The target is a PoNe immunity protein domain-containing protein from Pseudomonas. Its binding site is a largely helical surface, with a hydrophobic middle bordered by charged side chains and an aromatic loop.

Target sequence: TSLGITTTNGFTRNWDICHRPSMSGRWRQNHLSRCPELVDHCNPGDFEEFVQVASLCILMHRNDLLARFVFLTDRAGFKGEDTLYEDLLRKNLPGRADIDEWFHPVYSQLIRAIYAPDRSAASALLNEYCAQWYVSFGELQASWHDAHLSINGDDGSYFGYWAFEAGAIAFLYGIDDSQINQMIYPKDLVEYARKIAGQERQ

The starting design, an 86-residue minibinder: MRFRFSARAGGDTFDAVLTDDGELTIRTSKMEIRFPLPPPPDSDDSPPEAQAQLFLAAHFVAFLVKFGLDQDEIQFELKEFFESFS

Modelled complex:
Amino acid sequence: TSLGITTTNGFTRNWDICHRPSMSGRWRQNHLSRCPELVDHCNPGDFEEFVQVASLCILMHRNDLLARFVFLTDRAGFKGEDTLYEDLLRKNLPGRADIDEWFHPVYSQLIRAIYAPDRSAASALLNEYCAQWYVSFGELQASWHDAHLSINGDDGSYFGYWAFEAGAIAFLYGIDDSQINQMIYPKDLVEYARKIAGQERQ
Amino acid sequence: MRFRFSARAGGDTFDAVLTDDGELTIRTSKMEIRFPLPPPPDSDDSPPEAQAQLFLAAHFVAFLVKFGLDQDEIQFELKEFFESFS
Repeated sequence: TSLGITTTNGFTRNWDICHRPSMSGRWRQNHLSRCPELVDHCNPGDFEEFVQVASLCILMHRNDLLARFVFLTDRAGFKGEDTLYEDLLRKNLPGRADIDEWFHPVYSQLIRAIYAPDRSAASALLNEYCAQWYVSFGELQASWHDAHLSINGDDGSYFGYWAFEAGAIAFLYGIDDSQINQMIYPKDLVEYARKIAGQERQ
Repeated sequence: MRFRFSARAGGDTFDAVLTDDGELTIRTSKMEIRFPLPPPPDSDDSPPEAQAQLFLAAHFVAFLVKFGLDQDEIQFELKEFFESFS
């Protein structure tokens, strides 16, 4: 469909290739002899980690850091394979392909929000994504979901997992997030990102 | 303790802690990185962007470990990272 459902022939592209990107200038040049075998965009944890880093770079207006990070992940095999990967990047980085499939169904409602027919539909889809976020990622991450979410040894200031990607998509694509009340939605950070973007236009 | 975050990276866990003394400690099963934080920039000190900086640092280290950087390389990258916000 135009909303980028999974592939029809036994979905799963199993890219086991682990690449250490070359770095020049500010990044030290590395080659494949240092490549960790576990960096794989088909791995839910690896992809989720990319999503968190990229979303934070976007919300903090650090396109320089985003470009450095994406240099690593593009070379590790993430480039050109996943709708969300490319849609997170296309507003700020050049040369991003238009991809109509994605590997991780947990992001389906988020992706559908990008392509919603109007603002109201986009807002509703984003809200649904946020409302289901913890459960969806719990199902995906049950064995590696952070048990520290129940830690009582902190001073009460445990800063758990946040749906930074929901915020980044709302910011990048102008989605109205005013009705989102989920605790995992980083509303203050999105407001920060929008404030800075408005200042740069002045 | 002013910040605590745990992340997963390829079957390992990260535990990032910022103490009141300003020392960021990131622990994995294979290494422990201690990094003194510079003062926050003289820009907007609101909690959202200050917290976001720490989340980004933690997630950034989690990925660098996956790319096989050793403790000295990660220490250097953290120095560059935090200097870029000053």

The binder lays its first helix across the site, with its first strand and second helix adding contacts. All structures and binding effects described here come from computation, not from measurement.

The first variant changes P to L at position 48 and F to N at position 81, and it comes out ahead in the prediction. In the first helix, leucine keeps proline's contacts with target D188 and L189 and also reaches W162. In the second, asparagine stays against target L65 while adding hydrogen bonds to R62 and R68. Either substitution could be responsible, and both are carried forward.

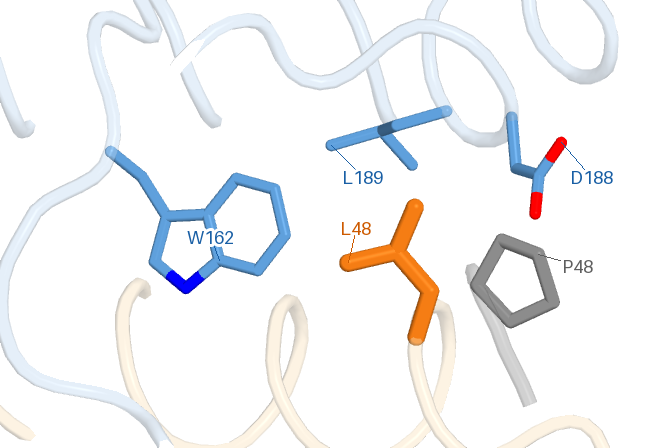
P to L at position 48, with the old side chain in gray, the new one in orange and target W162, D188 and L189 in blue. The close-ups each come from a single predicted structure, whose polar contacts are dashed; a bond that most other predictions lack is treated as absent in the text.

Changing R to L at position 4 and E to Y at position 77 puts the design behind in the prediction. Binder R4, on the first strand, loses its salt bridge to target D155, and binder E77 loses its own to target R68. Leucine finds target F159, but tyrosine has no steady partner, probably a poor exchange for the charge pairs.

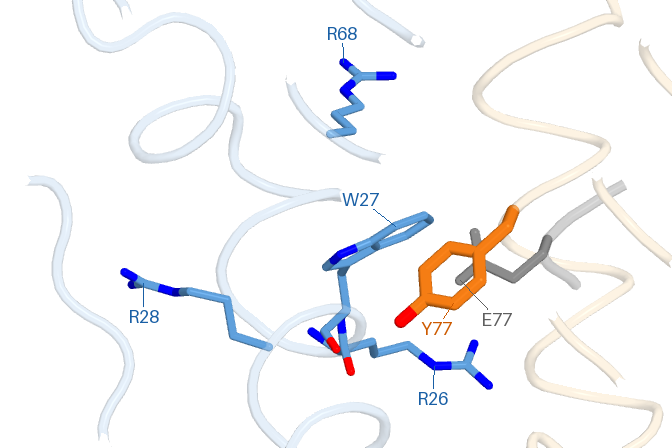
E to Y at position 77, near target W27 and R68.

With H to T at position 59 and F to I at position 63, the variant comes out far behind. Binder H59 had hydrogen-bonded to target E49, and binder F63 had nestled among target V39, F50, F69 and T73. Shorter, beta-branched residues may fill this space poorly and suit a helix less well, but the variant cannot be placed reliably on the target.

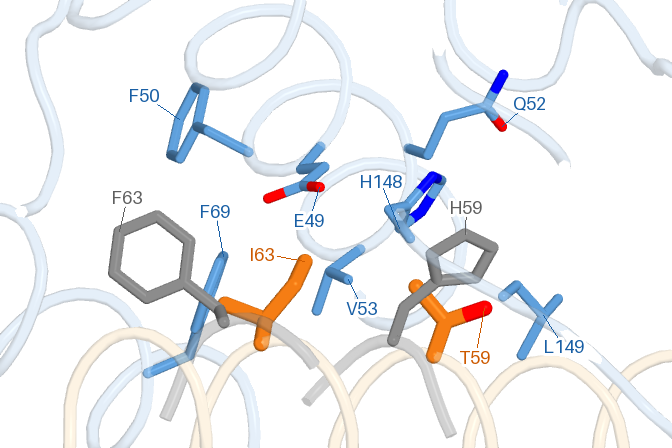
H to T at position 59 and F to I at position 63, with target E49, F50, Q52 and F69.

R to V at position 2, together with A to L at position 9, moves the design ahead in the prediction. Valine gives up arginine's faint contact with the target loop around D155, while leucine, on the first strand, just brushes target S143 and W144. These light contacts do little to explain the gain, which comes with a shift in pose. This becomes the best design so far.

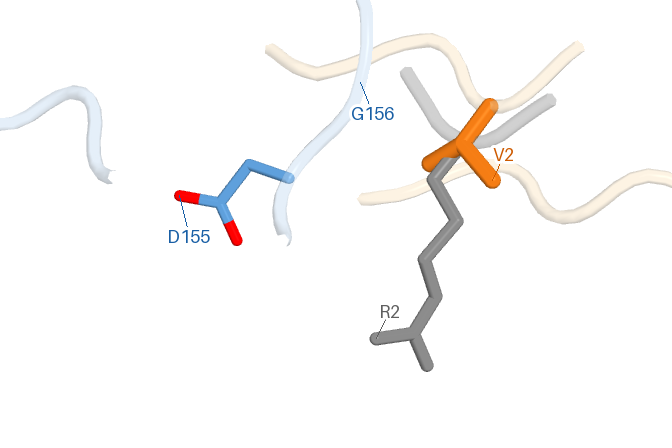
R to V at position 2, beside target D155 and G156.

A variant with A to V at position 7 and E to A at position 49 falls far behind. Binder A7 had rested against target W144, a contact that the bulkier valine loses. Alanine at 49 still meets target Y192 and adds M60, but the binder shifts and its F55 leaves target W162. Either substitution could cause the disturbance.

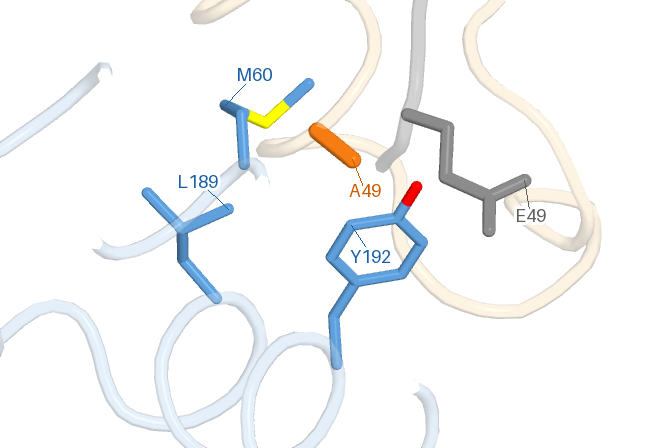
E to A at position 49, with target M60, L189 and Y192.

Next come H to F at position 59 and K to R at position 66, which the prediction places far behind. Arginine keeps the salt bridge to target D46 and adds one to target E49. Phenylalanine lies against target V53, L56 and W144, but its ring cannot supply histidine's hydrogen bond to target E49. That bond may matter more than an extra charge pair.

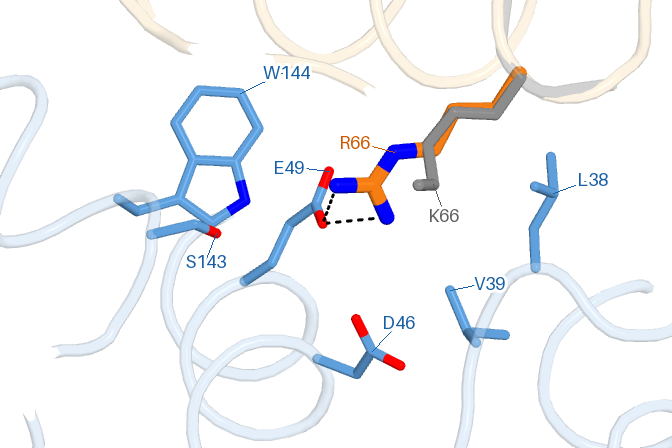
K to R at position 66 near target D46 and E49, with the old binder laid onto the new pose.

Substituting H to K at position 59 and L to M at position 64 leaves the design behind. Lysine hydrogen-bonds to target Q52 in place of target E49 and loses histidine's contacts with target L56 and W144. Methionine gives up only a glancing touch on target L72. A flexible hydrogen-bond donor, it seems, may not replace a compact polar ring.

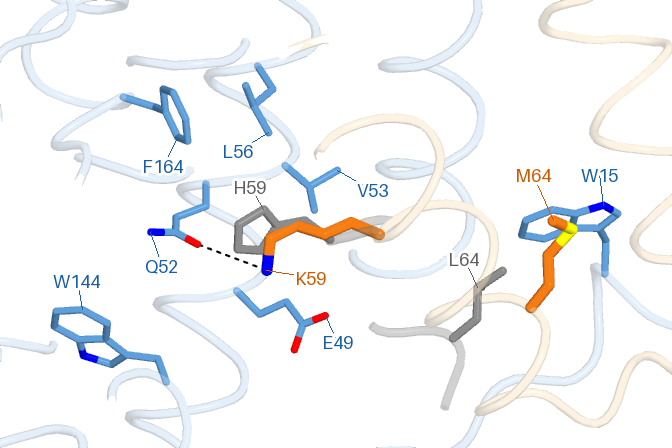
H to K at position 59 and L to M at position 64, with target E49, Q52, V53 and W144.

The combination of R to I at position 4, A to S at position 7 and F to T at position 63 comes out far behind. The strand loses its salt bridge to target D155 and most of its hold on target W144. Of the target residues that surrounded phenylalanine, threonine retains only F69. All three substitutions thin the interface, so the cost cannot be assigned to one.

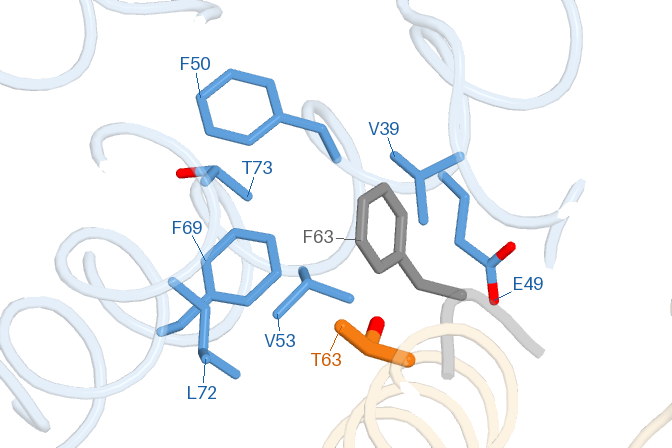
F to T at position 63, among target V39, F50, F69 and T73.

Q to G at position 51, F to W at position 67 and D to N at position 70 together come out about level with the best design so far. Positions 51 and 70 make no lasting contact before or after. Tryptophan keeps target L72 and trades V39 for R75, suggesting room for a larger ring at this end of the helix. These substitutions are not kept.

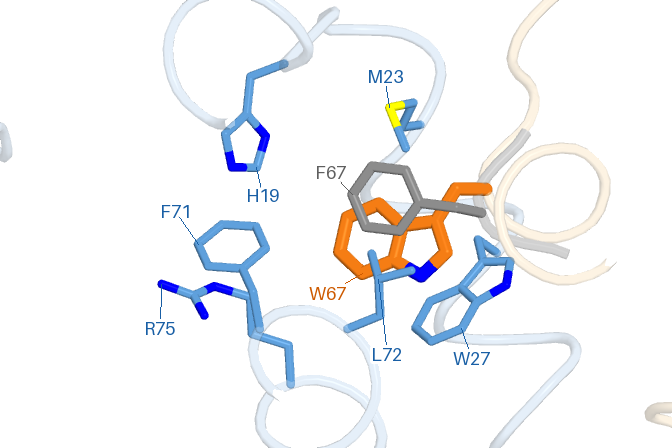
F to W at position 67 near target L72 and R75, with the old binder laid onto the new pose.

After E to R at position 49 and L to N at position 69, the design lands far behind in the prediction. Arginine touches target M60 and L189 as well as Y192, and the loop asparagine grazes target R75. More contact is not necessarily better: a positive charge may be costly against such hydrophobic neighbours, although the loop substitution could also contribute.

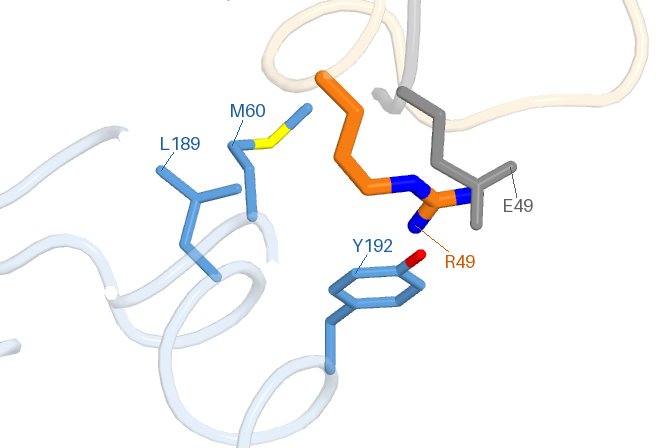
E to R at position 49, with target M60, L189 and Y192.

Pairing F to L at position 60 with F to W at position 63 sends the variant far behind. Leucine holds target L65 but loses target F69. Tryptophan keeps all of phenylalanine's partners and reaches target F78, yet binder H59 slips away from target L56. The larger ring may displace the helix, or the lost aromatic contact at position 60 may be the main cost.

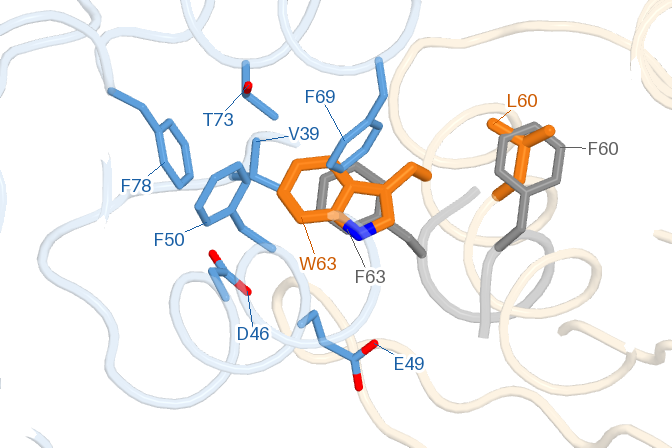
F to W at position 63 and F to L at position 60, with target F50, F69, T73 and F78.

L to I at position 56 with E to Q at position 73 also comes out far behind. Isoleucine stays on target L56 but exchanges target L65 for C57 and M60, while binder position 73 has no steady contact either way. Branching close to the backbone may fit poorly in this helix, though the contacts alone do not explain so large a drop.

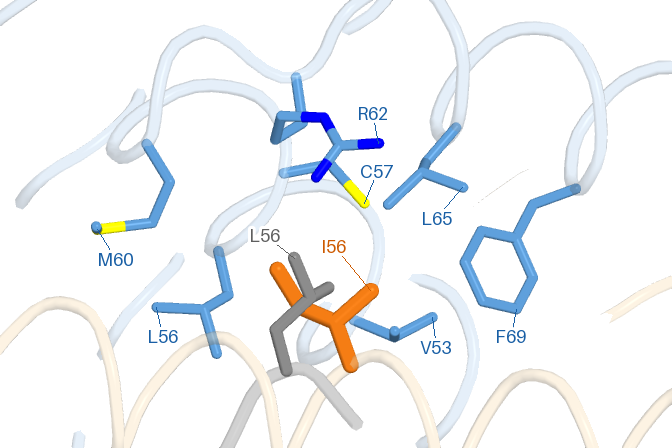
L to I at position 56, among target L56, C57, M60 and L65.

Another variant carries K to E at position 30, P to L at position 47 and F to Y at position 63, and comes out ahead in the prediction. Positions 30 and 47 have no steady target partner before or after. Tyrosine keeps target F69 and T73 but leaves V39, E49 and F50. As the pose shifts, binder L9 takes up target V39 and the backbone of binder G10 hydrogen-bonds to target D46. The gain may come from this reseating, or from removing a proline early in the helix. All three substitutions join the best design so far.

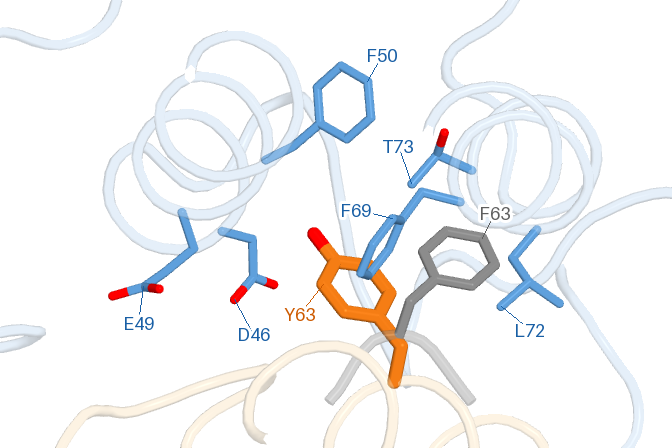
F to Y at position 63 near target F50, F69 and T73, with the old binder laid onto the new pose.

The prediction is essentially unchanged by M to P at position 1 and F to M at position 55. Proline drops the contact with target G156. Methionine keeps target F159 and F164 and gains Y158, while losing Q52, V53 and L56. A flexible hydrophobic chain can apparently stand in for the ring here, but neither substitution is retained.

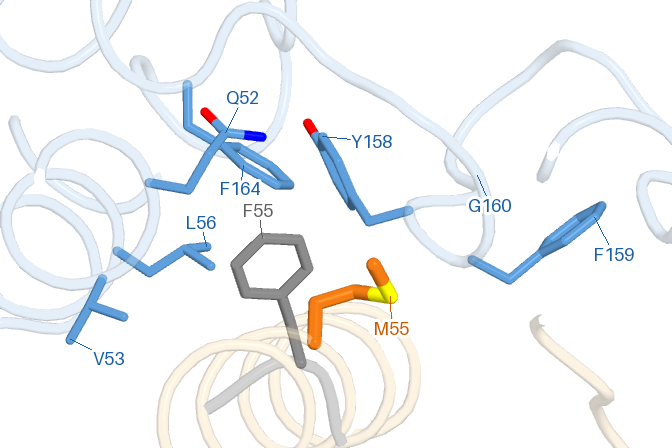
F to M at position 55, with target L56, Y158, F159 and F164.

With L to R at position 9, K to V at position 66 and F to S at position 67, the design drops far behind. Arginine forms a salt bridge with target E49, and valine settles against target L38. However, binder positions 9 and 67 both lose target V39, and serine only skims target L72. The new polar contacts probably fail to repay the lost hydrophobic burial.

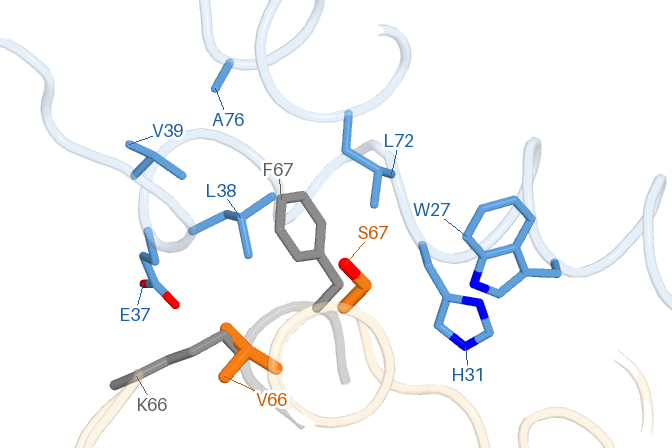
F to S at position 67 and K to V at position 66, with target L38, V39, L72 and A76.

F to M at position 55, now with F to A at position 67, comes out behind. Methionine again holds target F159 and F164. Alanine makes a backbone hydrogen bond to target H31 but abandons V39, L72 and A76. Since the same methionine is tolerated in an earlier variant, the missing ring at position 67 is the likelier cause.

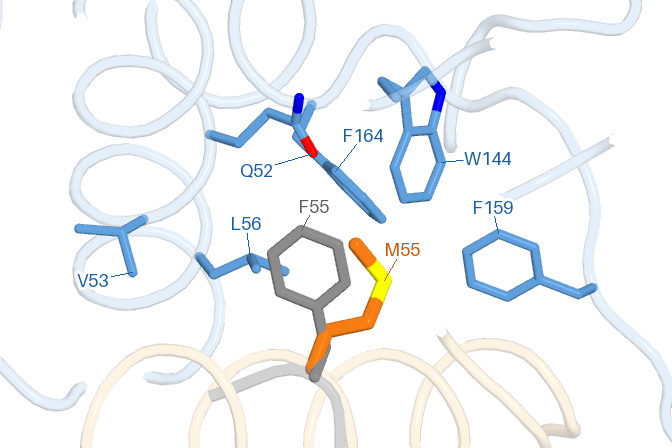
F to M at position 55, with target W144, F159 and F164.

The prediction puts R to W at position 4 with A to P at position 52 far behind. Binder R4 had lain against target S150, and binder A52 had tucked among target L56, M60 and F159. No trustworthy pose emerges for the variant. Proline lacks the backbone hydrogen that a helix relies on and could distort it, though tryptophan may share the blame.

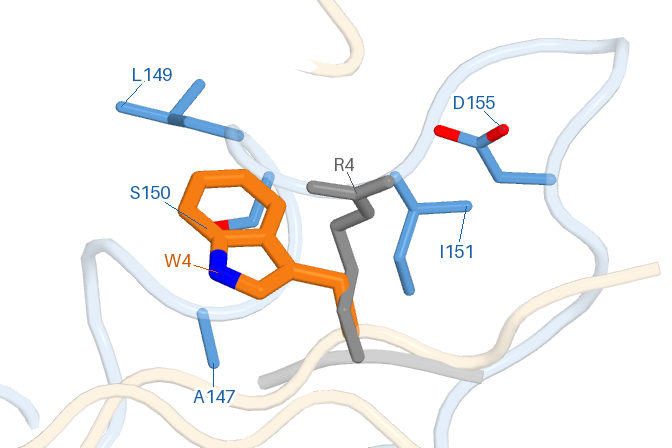
R to W at position 4 near target S150 and D155, with the variant laid onto the earlier design's pose.

Changing Q to R at position 53 and S to P at position 86 leaves the variant far behind. Binder Q53 had only grazed target R62, and the terminal serine had no steady contact. Repulsion between the two arginines is conceivable, but the new pose is too uncertain for contacts to explain the result.

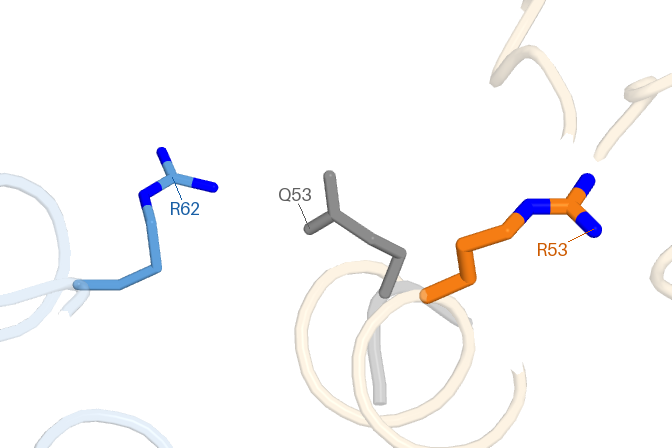
Q to R at position 53 near target R62, with the variant laid onto the earlier design's pose.

The best design overall is the variant that brings in E30, L47 and Y63 on top of the binder's earlier V2, L9, L48 and N81. It comes out far ahead of the start in the prediction, and its interface is modelled with confidence.

Final sequence: MVFRFSARLGGDTFDAVLTDDGELTIRTSEMEIRFPLPPPPDSDDSLLEAQAQLFLAAHFVAYLVKFGLDQDEIQFELKENFESFS

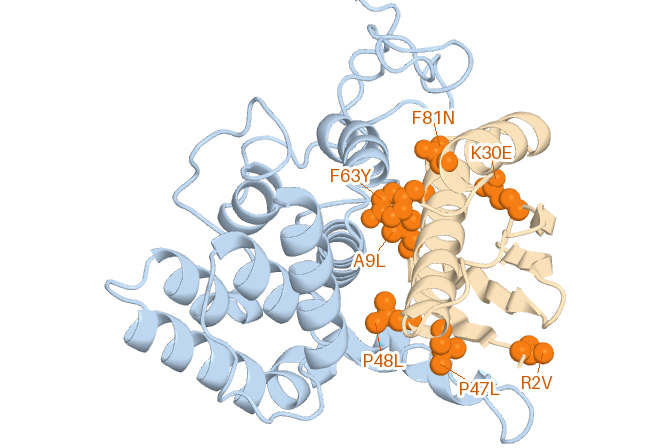
The whole final complex, with the target in pale blue, the binder in pale orange and side chains that differ from the start as orange spheres.

Against this target, the predictions favor a helix with a well-fitted hydrophobic face, although combined substitutions make each position's role an inference. On the binder, that means leucine at 48 near target L189 and Y192, a small alanine at 52, phenylalanine or methionine at 55 against target F159 and F164, and leucine at 56. Further along, it means phenylalanine at 60, tyrosine or phenylalanine at 63 beside target F69, and an aromatic ring at 67 over target L72.

Around that face, the favored designs keep binder H59 hydrogen-bonded to target E49, binder E49 against target Y192, binder E77 paired with target R68 and binder N81 beside target R62. Their first strand carries R4 and L9. The predictions argue against proline within the helical face, beta-branched residues at 56, 59 or 63, tryptophan at 63, small residues at 67, and trading established polar contacts for hydrophobic bulk.